# Recognizing a mixed apolar and charged surface on ammodytoxin C

Ammodytoxin C, a basic phospholipase A2 from the venom of Vipera ammodytes ammodytes, posed a problem of mixed chemistry. Leucine and methionine side chains lay beside exposed backbone groups, with lysine and arginine nearby. An antibody Fv covering this site had to fit the apolar surface while replacing the water it displaced from the polar groups.

Target sequence: SLLEFGMMILGETGKNPLTSYSFYGCYCGVGGKGTPKDATDRCCFVHDCCYGNLPDCSPKTDRYKYHRENGAIVCGKGTSCENRICECDRAAAICFRKNLKTYNYIYRNYPDILCKEESEKC

Starting Fv: VH: QVQLVQSGAEVKKPGASVKVSCKAFGYTLEQPNTHWVRQAPGQGLEWVGWINPNYGNTNYAQKFQGRVTMTRDTSISTAYMELSRLRSDDTAVYYCARGLTFGWDLKIWGQGTMVTVSS VL: DIQMTQSPSSVSASVGDRVTIACRASESIRRFLNWYQQRPGKAPQLLIYAASKLQSGVPSRFSGSGSGTDFTLTINSLQPEDFATYYCQQEADDDLTFGGGTKLEIK

Folding the sequences together gives this model.
Amino acid sequence: SLLEFGMMILGETGKNPLTSYSFYGCYCGVGGKGTPKDATDRCCFVHDCCYGNLPDCSPKTDRYKYHRENGAIVCGKGTSCENRICECDRAAAICFRKNLKTYNYIYRNYPDILCKEESEKC
Amino acid sequence: QVQLVQSGAEVKKPGASVKVSCKAFGYTLEQPNTHWVRQAPGQGLEWVGWINPNYGNTNYAQKFQGRVTMTRDTSISTAYMELSRLRSDDTAVYYCARGLTFGWDLKIWGQGTMVTVSS
Amino acid sequence: DIQMTQSPSSVSASVGDRVTIACRASESIRRFLNWYQQRPGKAPQLLIYAASKLQSGVPSRFSGSGSGTDFTLTINSLQPEDFATYYCQQEADDDLTFGGGTKLEIK
Repeated sequence: SLLEFGMMILGETGKNPLTSYSFYGCYCGVGGKGTPKDATDRCCFVHDCCYGNLPDCSPKTDRYKYHRENGAIVCGKGTSCENRICECDRAAAICFRKNLKTYNYIYRNYPDILCKEESEKC
Repeated sequence: QVQLVQSGAEVKKPGASVKVSCKAFGYTLEQPNTHWVRQAPGQGLEWVGWINPNYGNTNYAQKFQGRVTMTRDTSISTAYMELSRLRSDDTAVYYCARGLTFGWDLKIWGQGTMVTVSS
Repeated sequence: DIQMTQSPSSVSASVGDRVTIACRASESIRRFLNWYQQRPGKAPQLLIYAASKLQSGVPSRFSGSGSGTDFTLTINSLQPEDFATYYCQQEADDDLTFGGGTKLEIK
């Protein structure tokens, strides 16, 4: 769920997940349209695509279990949906950490109206 | 229920350093950032910075850049704040605090550590 | 840095009065604003988060409102235990900023 995803993001980046990634670029947060603005935004694009592969799951509300081994995220065992949602979230959290160096404050609260281009295909 | 317990009061001379500890008690699935907030006598609250316990990365208020170092020891669930080149206006109560999950709505506070800097 | 300006710095009021405290951010912080109560000699306690949501256990006489840059904390029907200093705090960027505080004295 978004709770576990937020906790993963905090653990990977140290950033406040709500303020740092809920309105970032064209793909982080609510729906997505256009070309991803940068590598961080592309993490969100890929994450959106990952959830798109799970049409019969409820990623925002279905809780899953995970733990950390030497700092690394390890998804626990649950239902098929829970396992696949956890892996989508894990990949995005790792992607955010790897791209912290290019995280751009200008995109933190990016207006949706500026995302005018045709949506990139998954 | 999570509790934060801090080290005891310290008296230091100008130019010295102080290291305050903050130990967390209680189970959490994921450890949130530890924030440090200080309050000079009769004054308001002033954020010093945070440390993420997982990777040890930090974010310091600009005022304290170059003088503050935050560390942690995950084996004993303890965060540390060290402030160097102390001066009299560093006299304050230093709090550690954290949110319950991942937000910075600081619900859980330590009891505070009085640091007095005097000649 | 997002600067938080809090007013008034102090206020005197009687038990039963209604008090409002203002907090202004230097740029939009959406609803990422928290309110704290600090009694003398104690650590701060969270009262309100997300601008308007009451923390568990907080009496309903406390309310918060606002979004963007302008926020208020309202205390209806002041009680003797409300004697304290109140702080707003933003969490809209990588660091935190507190308002300067409002000392509420009950007469």

Every structure and effect described here came from a model's prediction of the interface, and none was confirmed by experiment. Numbering is sequential along each chain rather than by an antibody scheme. Antibody residues are marked heavy or light, and all others belong to the target. Each variant was made from the running best and compared with it.

## Heavy CDR-H2 and the helix around G11

The first variant was heavy N54Y/Y55R. Heavy N54 had hydrogen-bonded to the backbone of target G11 and G71 and rested against G11 and R68. Heavy Y55 had touched G11 and hydrogen-bonded to E12 and R97. The predicted effect was positive, and the pair entered the running best. The new tyrosine lay against G11 and R68, and the arginine against E12 and the like-charged R97. With hydrogen bonds lost and a possible repulsion added, the contacts did not explain the gain.

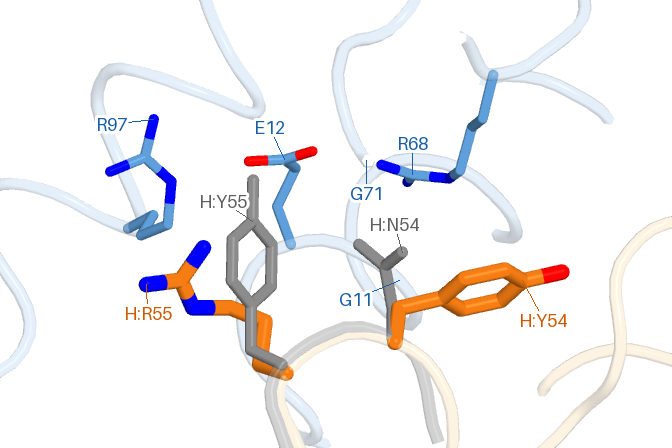
Heavy N54Y/Y55R is shown with target G11, E12, R68, G71 and R97, with old side chains in gray, new ones in orange and target residues in blue. Throughout, dashed lines are the polar contacts of just the one model drawn; some don't hold up in repeat predictions, and the text doesn't count them.

Heavy N52H replaced an asparagine that bonded to the backbone of target L10 and touched G14. The predicted effect was neutral, so the swap was not kept. Histidine preserved both interactions and reached G11, while heavy W50 and Y54 lost their packing. These changes may have cancelled out.

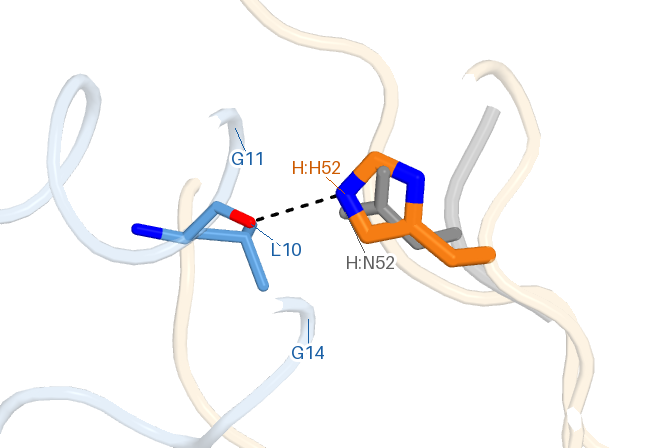
Heavy N52H is shown beside target L10, G11 and G14.

Heavy Y54T/R55Q came with light E27Q. The heavy residues had faced target G11, R68, E12 and R97, whereas light E27 had no lasting contact. Again the prediction hardly moved, and the running best stood. Threonine kept the tyrosine's partners, and heavy Q55 hydrogen-bonded to R97 and the G11 backbone. This edge appeared to tolerate quite different side chains.

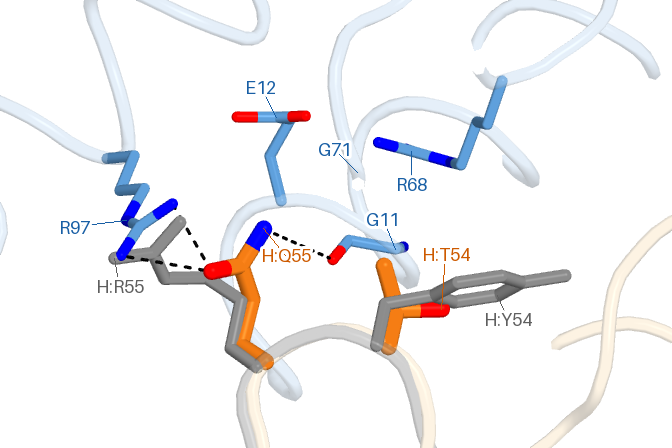
Heavy Y54T/R55Q is shown near target G11, E12, R68, G71 and R97.

## The light chain and the basic rim

Heavy T101I was combined with light D93E/D94V. Heavy T101 had touched target L3, and light D93 had formed a salt bridge with R108. Light D94 had paired with K15 and hydrogen-bonded to Y105. Together the swaps had a negative predicted effect. Isoleucine added contact with M7 and glutamate kept the R108 bridge, but valine could only lean against K15. Losing the carboxylate beside that lysine was a plausible cost, although it was not tested alone.

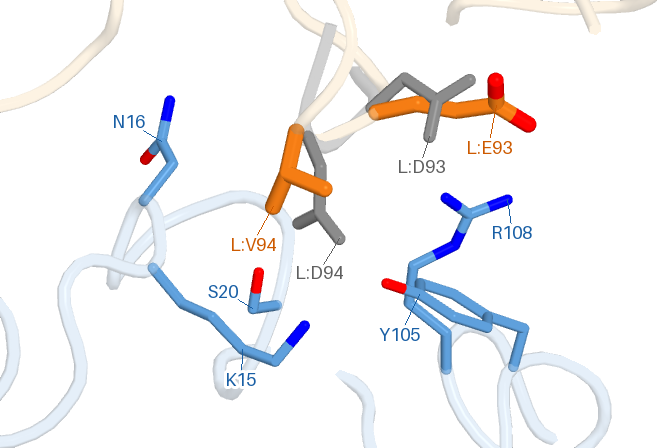
Light D93E/D94V is shown with target K15, N16, S20, Y105 and R108.

Light F32S/A92T changed a ring that covered target L18, T19 and F23 and an alanine that grazed T19 and R108. The predicted effect was negative. Light T92 made backbone hydrogen bonds to T19 and R108, but serine scarcely reached T19. The new bonds probably failed to repay the lost aromatic packing.

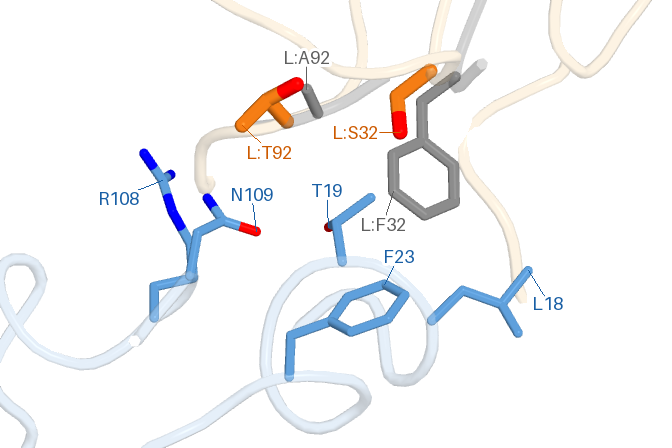
Light F32S/A92T is shown with target L18, T19, F23, R108 and N109.

## Heavy CDR-H3 and the apolar patch

In heavy F102K/G103N, the original phenylalanine had sat among target L3, G6, M7, L10, P17 and L18, and the glycine had brushed N16. Here the predicted effect was strongly negative. Lysine retained part of the patch but lost L3 and L18, and asparagine only skimmed L18. Placing a charge among apolar groups was the likely penalty, though replacing glycine could also have strained the loop.

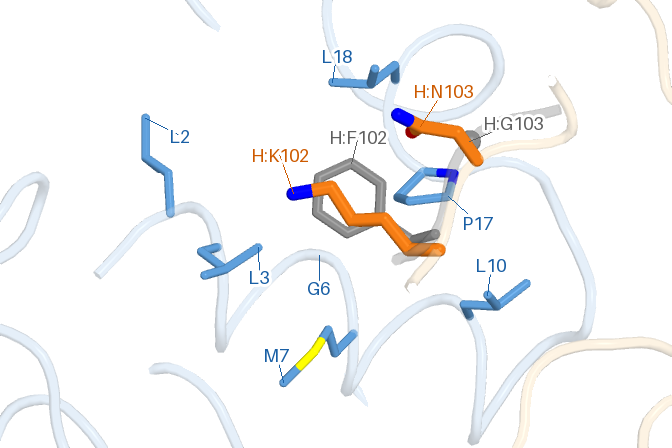
Heavy F102K/G103N is shown among target L3, G6, M7, L10, P17 and L18.

Heavy F102Y altered the same ring, while light E91D shortened a glutamate that hydrogen-bonded to target N16. This pairing gave a negative predicted effect. Tyrosine kept all the phenylalanine's partners, and light D91 bonded to N16 through its backbone. A hydroxyl may have been costly to bury in the patch, but the two swaps were not separated.

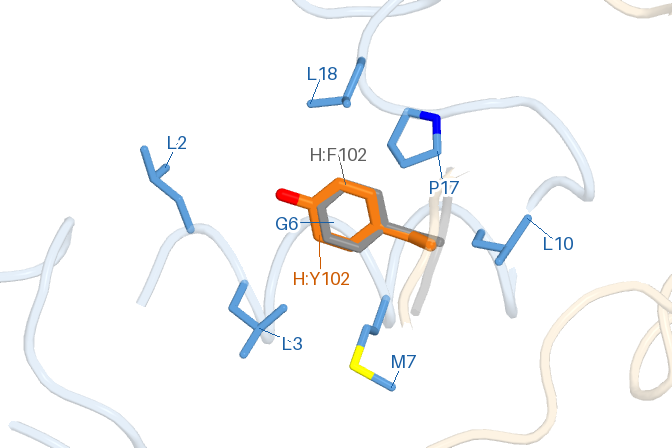
Heavy F102Y is shown among target L3, G6, M7, L10, P17 and L18.

Light E91D, at the N16 contact, was then paired with heavy T101G, which removed a side chain resting on target L3. The predicted effect was neutral, and neither swap was retained. Glycine lay at the fringe of M7 and L10, and light D91 again made a backbone bond to N16. The threonine thus seemed dispensable, and tyrosine became the likelier cause of the preceding loss.

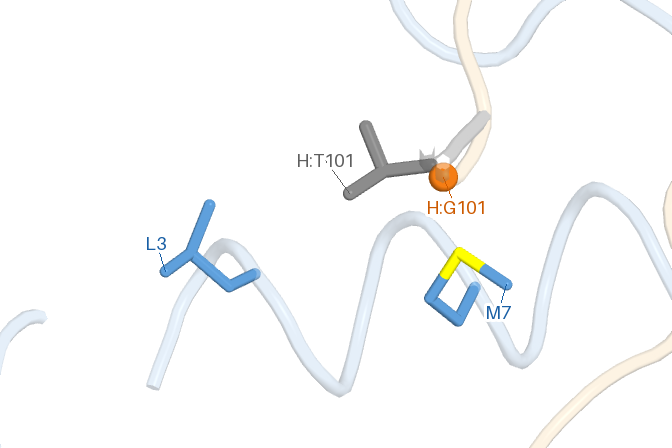
Heavy T101G is shown beside target L3 and M7.

## The flanks near R68 and F23

Another variant joined heavy Y54D/T101Y to light R30M. Heavy Y54 had lain against target G11 and R68, and heavy T101 against L3. Light R30 had touched F23 and hydrogen-bonded to N109. The effect was predicted to be negative. Heavy D54 formed a salt bridge with R68, but heavy E30 lost its own bridge to that arginine and its hold on Y66, suggesting that the carboxylates competed. Heavy Y101 still met L3, and light M30 touched F23 and N109 without the hydrogen bond. Either could have shared the blame.

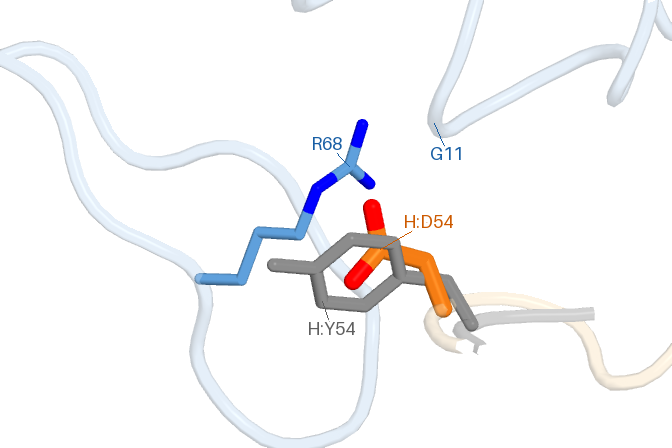
Heavy Y54D is shown with target G11 and R68.

Heavy R55Y restored the starting residue where arginine had lain against target E12 and R97. With a neutral predicted effect, the running best kept its arginine. Tyrosine regained hydrogen bonds to both residues without evident benefit. The first variant's gain therefore probably arose at heavy position 54.

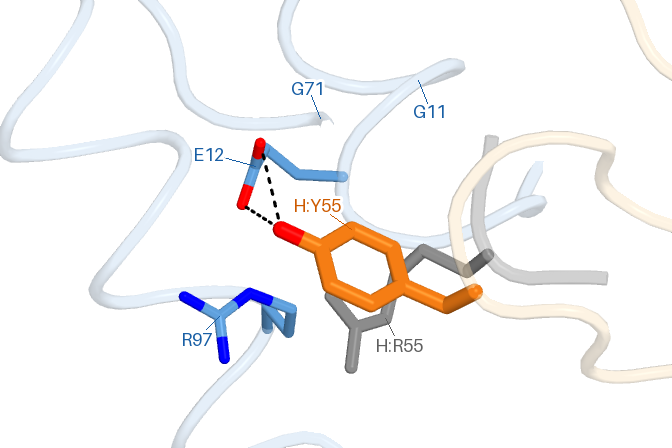
Heavy R55Y is shown near target G11, E12, G71 and R97.

Light F32S/E91N replaced the ring over target L18, T19 and F23 along with the glutamate bonded to N16. Its predicted effect was negative. Asparagine made a backbone bond to N16, serine had only a marginal contact with T19, and heavy F102 lost L3 and L10. Both variants carrying light F32S had fallen behind, which implicated the missing ring without isolating it.

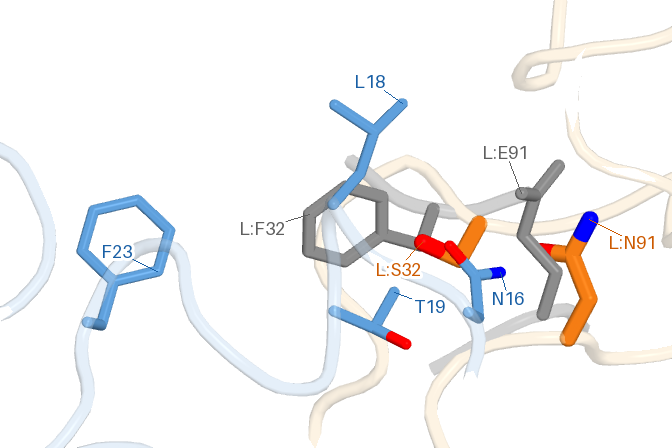
Light F32S/E91N is shown with target N16, L18, T19 and F23.

## The loops around L10, G11 and N16

Heavy W104F was tried with light E91D/A92N. The tryptophan had packed against target L10, K15 and N16, the glutamate had bonded to N16, and the alanine had just reached T19 and R108. The predicted effect was positive, and all three swaps passed into the running best. Phenylalanine kept L10 and N16, light D91 made only glancing contacts, and the backbone of light N92 bonded to T19 and R108. Light D94 also gained packing on K15 and a bond to the N16 backbone. Smaller side chains near N16 may have let the loops settle more favorably, but no single swap could be credited.

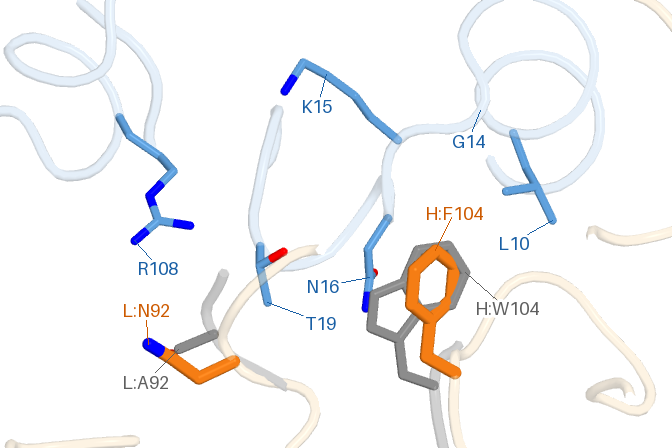
Heavy W104F and light A92N are shown with target L10, G14, K15, N16, T19 and R108.

Heavy Y54S removed the ring lying against target G11 and R68. A slightly positive predicted effect made this the running best. Serine kept both partners, while heavy L29 gained contact with L3 and heavy N33 with L10. The ring seemed unnecessary, and a small adjustment of the neighboring loop may have supplied the benefit.

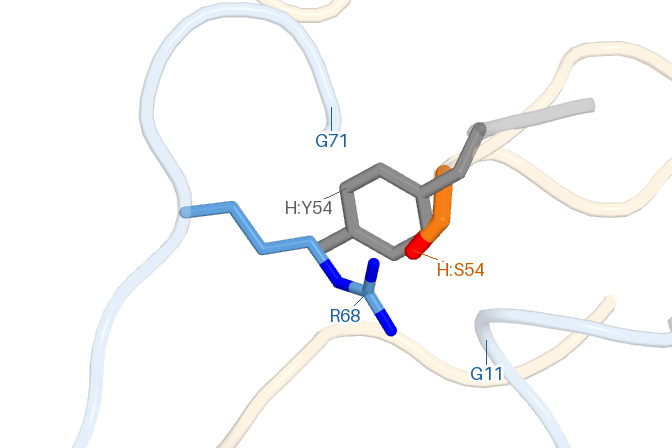
Heavy Y54S is shown beside target G11, R68 and G71.

Heavy F102I put a branched aliphatic side chain in place of the ring that spanned the apolar patch from target L3 to L18. The predicted effect was negative. Isoleucine held most of the patch but missed L3, and heavy L29 and E30 lost packing too. Hydrophobicity alone was apparently insufficient without the ring's reach and flat shape.

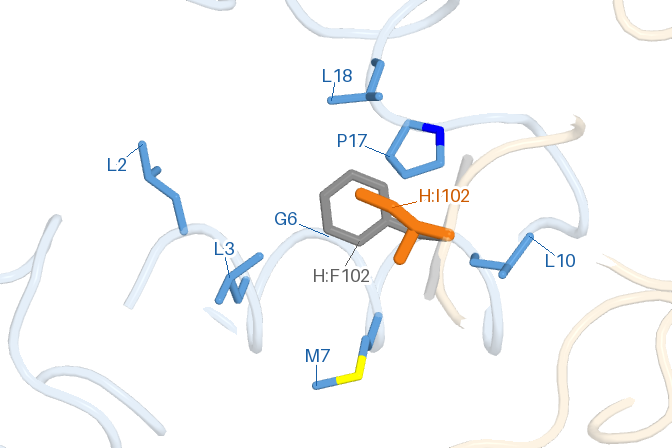
Heavy F102I is shown among target L3, G6, M7, L10, P17 and L18.

Heavy F102Y/F104Q was combined with light N92Y. Heavy F102 had filled the patch, heavy F104 had covered target L10 and N16, and light N92 had made a backbone bond to R108. The predicted effect proved strongly negative. Heavy Y102 lost L3, and glutamine gave up L10 and hardly met N16. Light Y92 kept its backbone bond, packed against R108 and bonded to N109. Making both heavy positions more polar probably outweighed those additions.

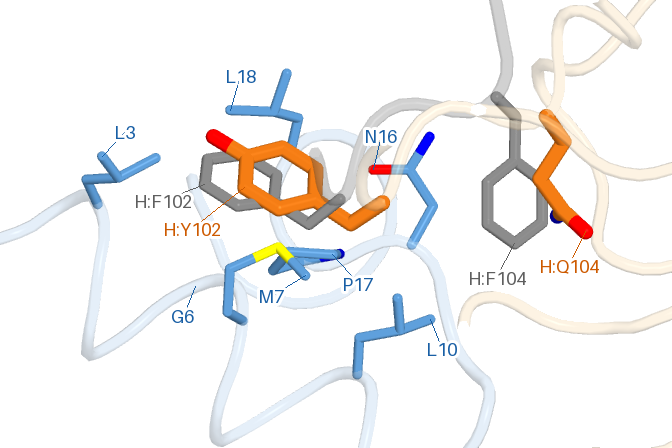
Heavy F102Y/F104Q is shown with target L3, G6, M7, L10, N16, P17 and L18.

Light D91T exchanged an aspartate that only grazed target N16 and T19. The swap carried a negative predicted effect. Threonine touched the same residues just as lightly, while heavy L29 and E30 lost packing and other contacts formed elsewhere. The local contacts did not explain the loss, although an indirect shift of the loops was possible.

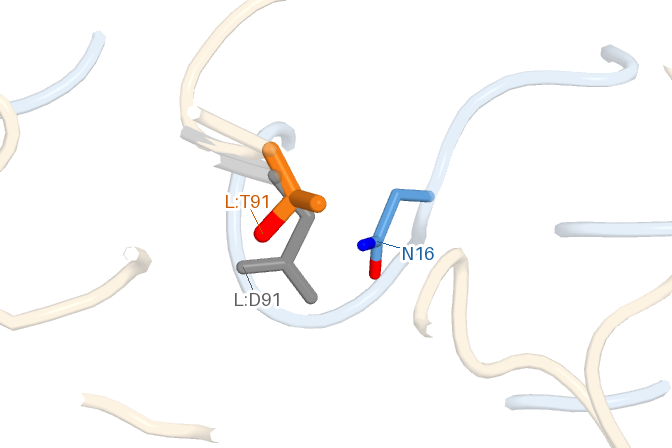
Light D91T is shown beside target N16.

## The interface as a whole

The best design overall carried heavy N54S/Y55R/W104F and light E91D/A92N. Relative to the start, the predicted effect was strongly positive, and the interface was modelled with confidence.

Final Fv: VH: QVQLVQSGAEVKKPGASVKVSCKAFGYTLEQPNTHWVRQAPGQGLEWVGWINPSRGNTNYAQKFQGRVTMTRDTSISTAYMELSRLRSDDTAVYYCARGLTFGFDLKIWGQGTMVTVSS VL: DIQMTQSPSSVSASVGDRVTIACRASESIRRFLNWYQQRPGKAPQLLIYAASKLQSGVPSRFSGSGSGTDFTLTINSLQPEDFATYYCQQDNDDDLTFGGGTKLEIK

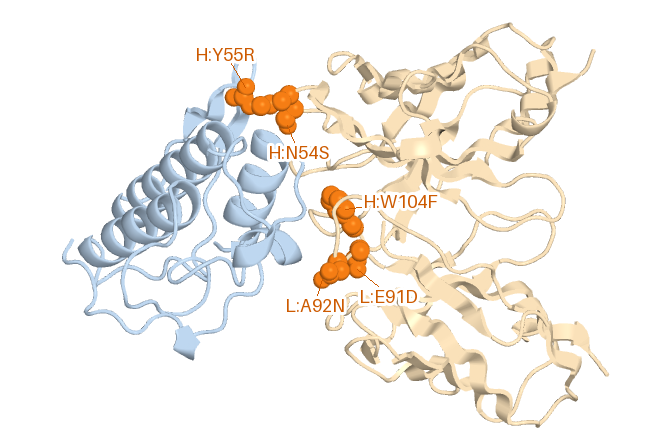
The whole final complex is shown with the target in pale blue, the binder in pale orange and the side chains that differ from the start as orange spheres.

The predictions favored an aromatic, apolar center. Phenylalanine at heavy 102 spanned target L3, G6, M7, L10, P17 and L18. Isoleucine there fared worse, as did every variant carrying tyrosine or lysine. Phenylalanine at heavy 104 and light 32 completed the favored arrangement, though those positions were changed only alongside others.

Around that center, the favored design set carboxylates against basic residues: heavy E30 with R68, light D93 with R108 and light D94 with K15. Heavy N33, N52 and N57 hydrogen-bonded to exposed target backbone, and light N92 offered its own backbone to R108. Serine had a slight edge over tyrosine at heavy 54, aspartate was preferred to threonine at light 91, and heavy 55 was permissive.

The predictions argued against adding charge or polarity to the apolar patch. More tentatively, they also disfavored shrinking light F32, removing the carboxylate beside K15, and placing a second acid where heavy E30 already engaged R68.